One face of the Fe-S cluster assembly iron-binding protein IscA from Cytophagales poses two chemical problems at once. Glutamates lie close to an arginine and a lysine, so a charge that suits one neighbor may repel the next. Beside them, leucines, methionines and a phenylalanine offer nonpolar surface that rewards a close fit. Here an antibody Fv has to accommodate both. All structures and effects below come from a predictive model, not from measurement, and real binding may differ.

Target: MKLRFEDHSLRLRLSEEEVQQFAQAGRVAVTVPLGPTAADHLTYALERAENEEFRITHGAGAITVKVPATLAHHWTSTDQNGLTATLMMAQDQPLKILIEKDLDCRH

Starting Fv: VH: EVKLQQSGAELVKPGASVKLSCTASGFDDTFLFIHWVKQRPGQGLEWIGRIFPQLGETKYDPKFQGKATITVDMYSNIAYLRLTSLTSEDTAVYYCGRLPNAGIRFLWGAGTTVTVSS VL: DIELTQSPSSVPVTLGESVSISCRSSTSLLDSDGDNLLYWFLQRPGQSPQLLIYYGSYRVSGVSDRFSGSGSGTDFTLRISRVEAGDFGVYYCLQSRKLPYTFGSGTKLEIK

Modelled complex:
Amino acid sequence: MKLRFEDHSLRLRLSEEEVQQFAQAGRVAVTVPLGPTAADHLTYALERAENEEFRITHGAGAITVKVPATLAHHWTSTDQNGLTATLMMAQDQPLKILIEKDLDCRH
Amino acid sequence: EVKLQQSGAELVKPGASVKLSCTASGFDDTFLFIHWVKQRPGQGLEWIGRIFPQLGETKYDPKFQGKATITVDMYSNIAYLRLTSLTSEDTAVYYCGRLPNAGIRFLWGAGTTVTVSS
Amino acid sequence: DIELTQSPSSVPVTLGESVSISCRSSTSLLDSDGDNLLYWFLQRPGQSPQLLIYYGSYRVSGVSDRFSGSGSGTDFTLRISRVEAGDFGVYYCLQSRKLPYTFGSGTKLEIK
């Protein structure tokens, strides 16, 4: 799964296999070591939420984007390429979230 | 300025159908959900359903299934509520609105009055 | 469906006084992140509803600090300090924890 920050936007890009994993398990995550100890890591994840709330959480070395289950099921079961959401953070600062399928030549 | 503009009042006969519109203007970002809410005269608020415009995916309160249909035209940024087989119980003000995700600005339209009268 | 019970159904208030309004849910509104998925709205006469509080306790930007939300799980309170003429109307709670979304029956704030 690819993670990109650019200005006030965050993009998660899933391979076809990762889309299927997300459809089945409700979660796909990557953990990247960032230093000499096990505590020095970043985990970034896409999860199905149990409610209708699009959100992002940050803590304990993890960034998690949560997608409403109804939208996640629709997105993973169709050929729709992506989902976008603009979330208003602290002090009305926008964060644009893009969740996309990898459109390369694999199929 | 960000606004939700709703179509004008409707006077209709029992058994007819009506299509209400909700136009978003002044938005510069993607909106998540558009909700529809009913309020009968002198009564409280009832959630009808919502649409996710990017996917056209809808959810309804079961008591409005078969009565209400929510659609969207993404190019014009207009959401619609269609009500069918109208009865006197459908006489109400119908609001479109957005429920916030964590800190998102919330907007309500001014409402559209539907009067079902013989 | 999640039932929201508001009390009282109406309350007369003198300008400058403080008042509390209750919303009780038939099931917990806490989500897995520890947020209470409850909103408070004010509907003034002849107007559309206005959001005051989201997630039980967070005040919307531009809403007076005379409004405060508290509570967790099933029991929620909206407090209005130093009631002003513009505060009268009907207050509704709304839950978004489970579909279908449901509103409370409303509490009418009347100025004496």

Binder residues are marked HC (heavy chain) or LC (light chain), and unmarked residues belong to the target. Numbering runs sequentially along each chain rather than following an antibody scheme. Each design is built from and compared with the reference, the best design so far, which is initially the starting Fv.

After HC T30L and HC I104Y, predicted affinity is about the same. HC T30 in CDR-H1 only grazes T84 and T86, while HC I104 in CDR-H3 rests on M88. Neither replacement keeps a steady contact, suggesting that these contacts contribute little in this pose. The reference stays.

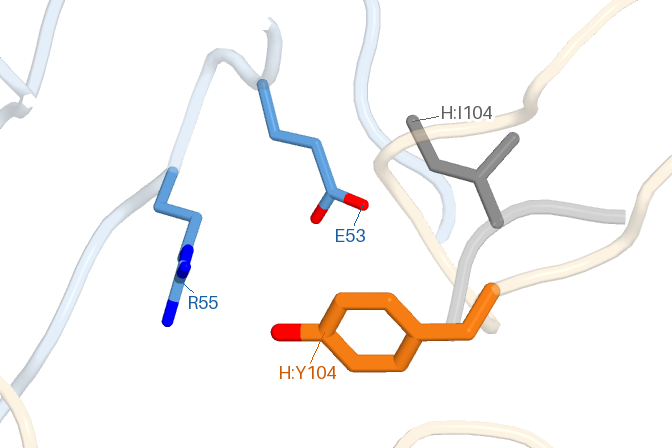
HC I104Y near E53 and R55, with the old side chain gray, the new one orange and target residues blue. Throughout, dashed lines are the polar contacts of just the one model drawn; the discussion ignores those that don't recur across predictions.

On this prediction, HC A102P with LC L37F would make binding stronger. In CDR-L1, the phenylalanine keeps the leucine's packing against N51 and E53 and also reaches R55, as a broad ring can. The proline lightly touches E53 and M88 and may stiffen CDR-H3. The pose shifts too, so neither mutation can take sole credit. This becomes the reference.

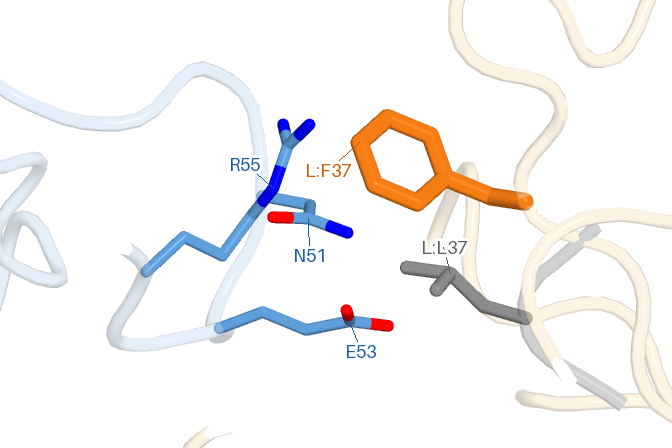
LC L37F with N51, E53 and R55.

The variant carrying HC T30I, LC Y39E and LC Y55V has lower predicted affinity than the reference. Both tyrosines hydrogen bond to E53, and LC Y55 also to R55. Valine offers no such bond, and glutamate brings a like charge toward E53. HC T30's hydrogen bonds to T84 vanish as well, and the pose moves. The reference is kept.

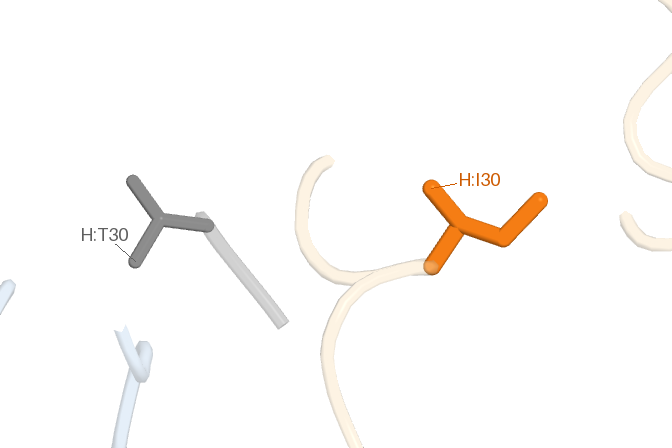
HC T30I, with no target residue close enough to be drawn.

Predicted affinity after HC N101K and LC F37K stands far below that of the reference. The asparagine had packed on E53 and hydrogen bonded to the F54 backbone, and the ring had covered N51, E53 and R55. Lysines might seem suited to nearby glutamates, but the model finds no reliable pose, so their contacts cannot be read. Both are discarded.

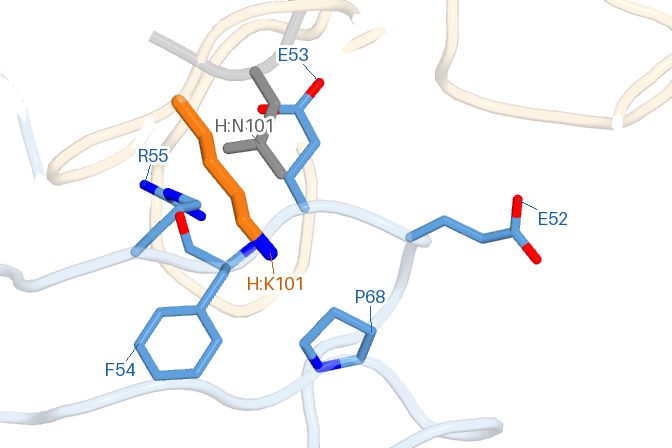
HC N101K laid onto the reference pose, with E52, E53, F54, R55 and P68.

The predicted effect of HC L55I and HC R105N on binding is roughly neutral. In CDR-H2, isoleucine lies against H74 just as leucine does, a conservative exchange. The arginine only brushes M88, so little seems lost when asparagine makes no steady contact. Neither is carried forward.

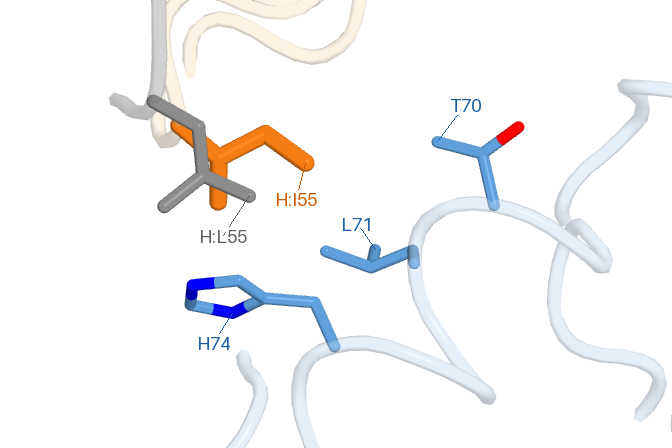
HC L55I with T70, L71 and H74.

After HC D29R, HC N101D and LC L99Y, modeled affinity is lower. The arginine loses the aspartate's packing on A85 and its hydrogen bond to the T86 backbone. HC D101 still lies against E53, but it lacks the amide donor, and the bond to the F54 backbone disappears. The tyrosine's closer packing on E52 apparently does not compensate. The reference stands.

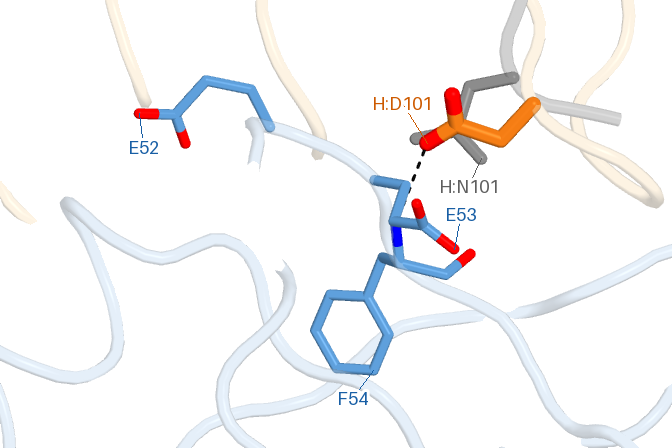
HC N101D with E52, E53 and F54.

HC D29S with LC L99R would, on this prediction, make binding weaker. The arginine in CDR-L3 turns a glancing contact with E52 into a salt bridge, but the serine loses A85 and T86. The pose shifts, and LC S96 loses its backbone hydrogen bond with N51. A new salt bridge is thus no guarantee of a net gain, and the pair is dropped.

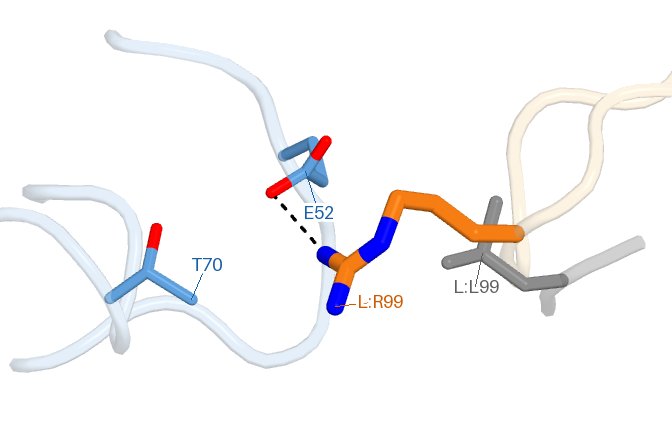
LC L99R with E52 and T70.

With LC S32N, LC F37L and LC L99I, computed affinity decreases relative to the reference. The asparagine keeps one of the serine's hydrogen bonds with E50, and the isoleucine, like leucine, hardly reaches E52. LC L37 covers only N51, leaving E53 and R55. Nearby, LC D31 loses its salt bridge to R55 and approaches E53, hinting that the ring helps organize this charged loop. The reference is unchanged.

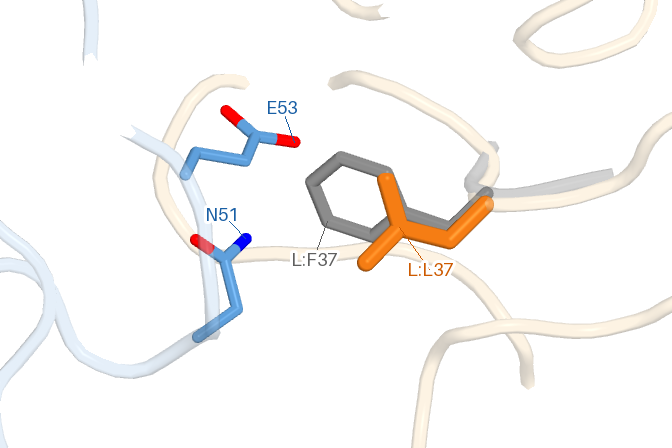
LC F37L with N51 and E53.

Predicted affinity after HC D29M, HC E57D and LC Y101R stands far above that of the reference. Where the tyrosine only skims E52, the arginine packs on E53 and forms a salt bridge with it. HC D57 trades a faint contact with T70 for packing on L71 and H74 and a hydrogen bond to H74. The methionine loses A85 and T86, but in the shifted pose HC F31 takes over that strand, so HC D29 is evidently replaceable. Credit cannot be divided, and all three enter the new reference.

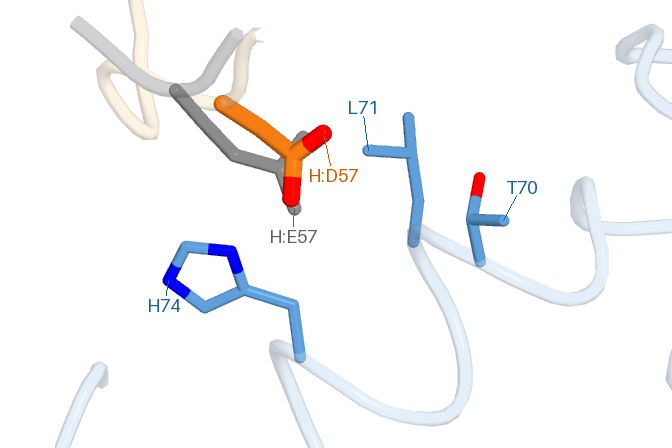
HC E57D with T70, L71 and H74.

Judged against this reference, the predicted effect of LC S32G and LC L99F is a reduction in binding. Glycine retains the backbone hydrogen bond with E50 but has no hydroxyl to make the other. Phenylalanine fails to keep the leucine's packing on E52, and HC D57 loses its bond to H74. Any of these may contribute, and neither mutation is kept.

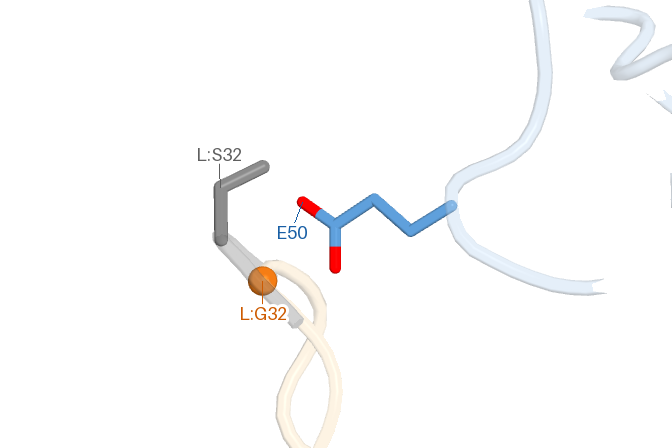
LC S32G with E50.

After HC L32I and LC L99T, expected affinity is about the same. The isoleucine sits on T86 as the leucine does, while the smaller threonine draws back from E52. Salt bridges gained elsewhere, to E52 and R55, may offset packing lost on L83 and H74. The reference remains.

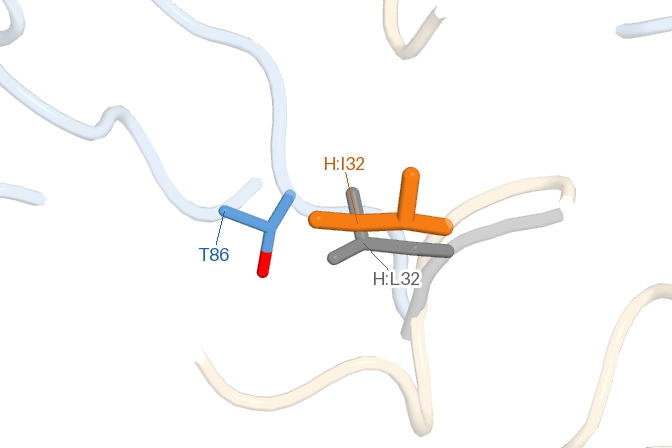
HC L32I with T86.

On this prediction, HC Q54K with HC I104A would make binding stronger. Locally, both give something up: lysine loses the glutamine's contacts with L83 and T84, and alanine keeps M88 but not M89. However, HC R98 now packs on M88 and forms a salt bridge with D92. The smaller side chain may let CDR-H3 settle differently, though the pairing prevents a firm assignment. This design becomes the reference.

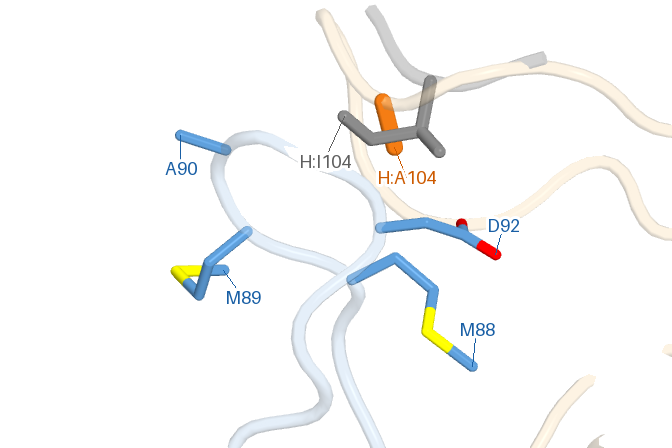
HC I104A with M88, M89, A90 and D92.

The variant with HC L55I and LC F37E shows sharply decreased predicted affinity. The isoleucine packs on L71, which the leucine only grazes. The glutamate gains a salt bridge to R55 but gives up the ring's packing on E50 and N51, and LC S32 loses its hydrogen bonds with E50. Since HC L55I appeared in an earlier neutral design, the glutamate is the likelier cause. The reference holds.

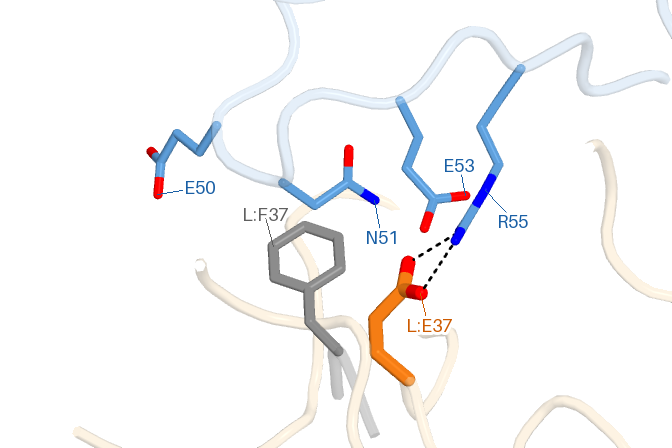
LC F37E with E50, N51, E53 and R55.

Modeled affinity after HC R105F, LC D35P and LC S96G stands far below that of the reference. Each removes a polar partner. HC R105, by now paired with D92, becomes a ring that can only pack there. Proline cannot keep the aspartate's salt bridge to R55, and glycine loses the serine's hydrogen bond to E53. Their separate costs are unknown, and none is retained.

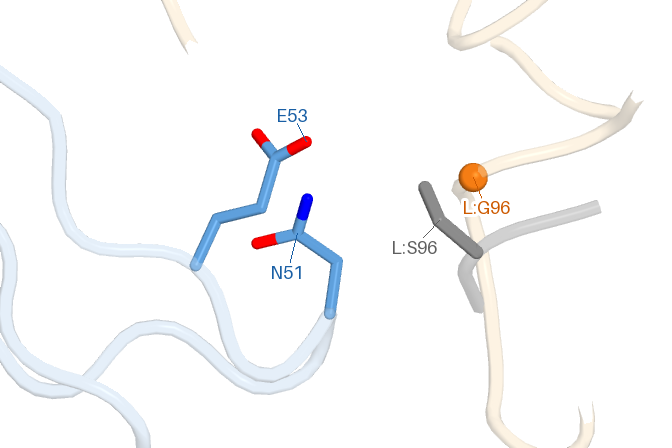
LC S96G with N51 and E53.

The predicted effect of HC D57L, HC A104M and LC F37Q is a large reduction in binding. The leucine adds H74 to the aspartate's contact with L71, and methionine touches M88 as alanine does. Glutamine swaps packing on E50 and N51 for a hydrogen bond to N51. HC P100 and HC N101 both lose M88, so a disturbed CDR-H3 may share the blame with the missing ring. The reference is kept.

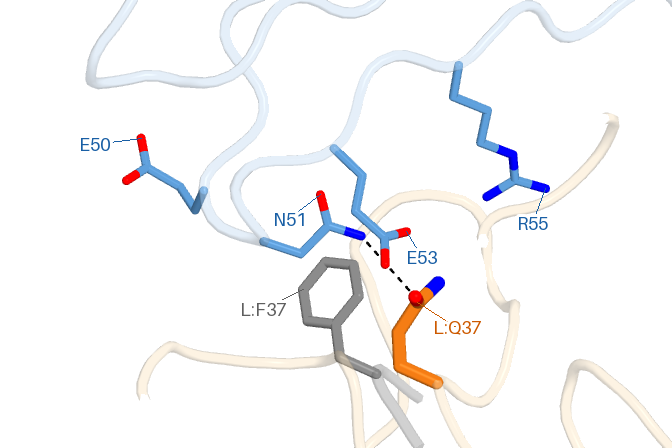
LC F37Q with E50, N51, E53 and R55.

After HC R50D and LC D35E, predicted affinity is lower. The arginine has only a slight contact with T70, and its replacement has no steady one. LC E35 keeps the negative charge yet loses the salt bridge to R55, suggesting that length matters as well as charge. LC R101 also stops packing on E53. Both mutations are left out.

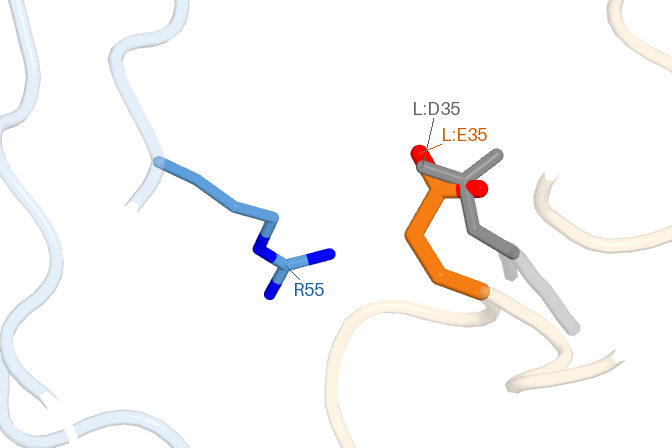
LC D35E with R55.

The best design overall therefore carries HC D29M, HC Q54K, HC E57D, HC A102P, HC I104A, LC L37F and LC Y101R. Its modeled interface is confident, and its predicted binding is far stronger than that of the starting Fv.

Final Fv: VH: EVKLQQSGAELVKPGASVKLSCTASGFDMTFLFIHWVKQRPGQGLEWIGRIFPKLGDTKYDPKFQGKATITVDMYSNIAYLRLTSLTSEDTAVYYCGRLPNPGARFLWGAGTTVTVSS VL: DIELTQSPSSVPVTLGESVSISCRSSTSLLDSDGDNFLYWFLQRPGQSPQLLIYYGSYRVSGVSDRFSGSGSGTDFTLRISRVEAGDFGVYYCLQSRKLPRTFGSGTKLEIK

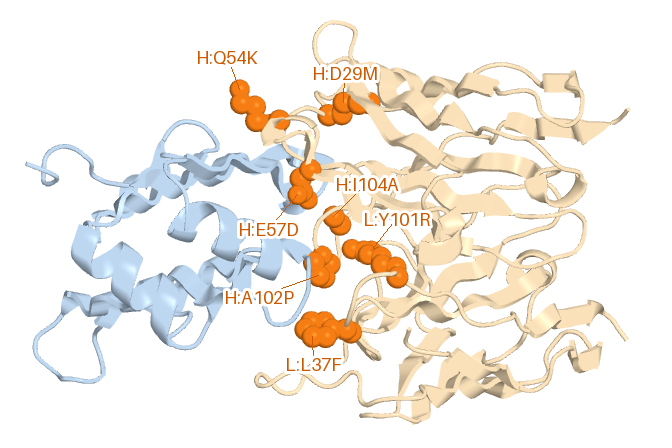
The final complex, with the target pale blue, the binder pale orange and side chains that differ from the start as orange spheres.

On the charged side of this site, the predictions favor surrounding E53 with hydroxyl donors at LC Y39, LC Y55 and LC S96 and a positive charge at LC R101. E50 takes hydrogen bonds from LC S32 and a salt bridge from LC R97. Short acidic side chains suit the basic residues, with LC D31 and LC D35 on R55 and LC D33 on K66. Among these charges, LC F37 supplies an aromatic surface against E50 and N51.

On the nonpolar side, the predictions favor the rings of HC F33 and HC F52 over F54 and L71, with HC F31 along the strand from T84 to T86. M88 is met by compact HC P100 and HC A104 and a backbone hydrogen bond from the neutral amide of HC N101, while HC R98 and HC R105 pair with D92.

Because mutations come in groups, the warnings are inferences. The predictions argue against replacing LC F37 with a charged, polar or smaller side chain, putting a charge at HC N101, removing the donors around E53, or altering LC D35. They favor a new salt bridge only when the surrounding interface holds together.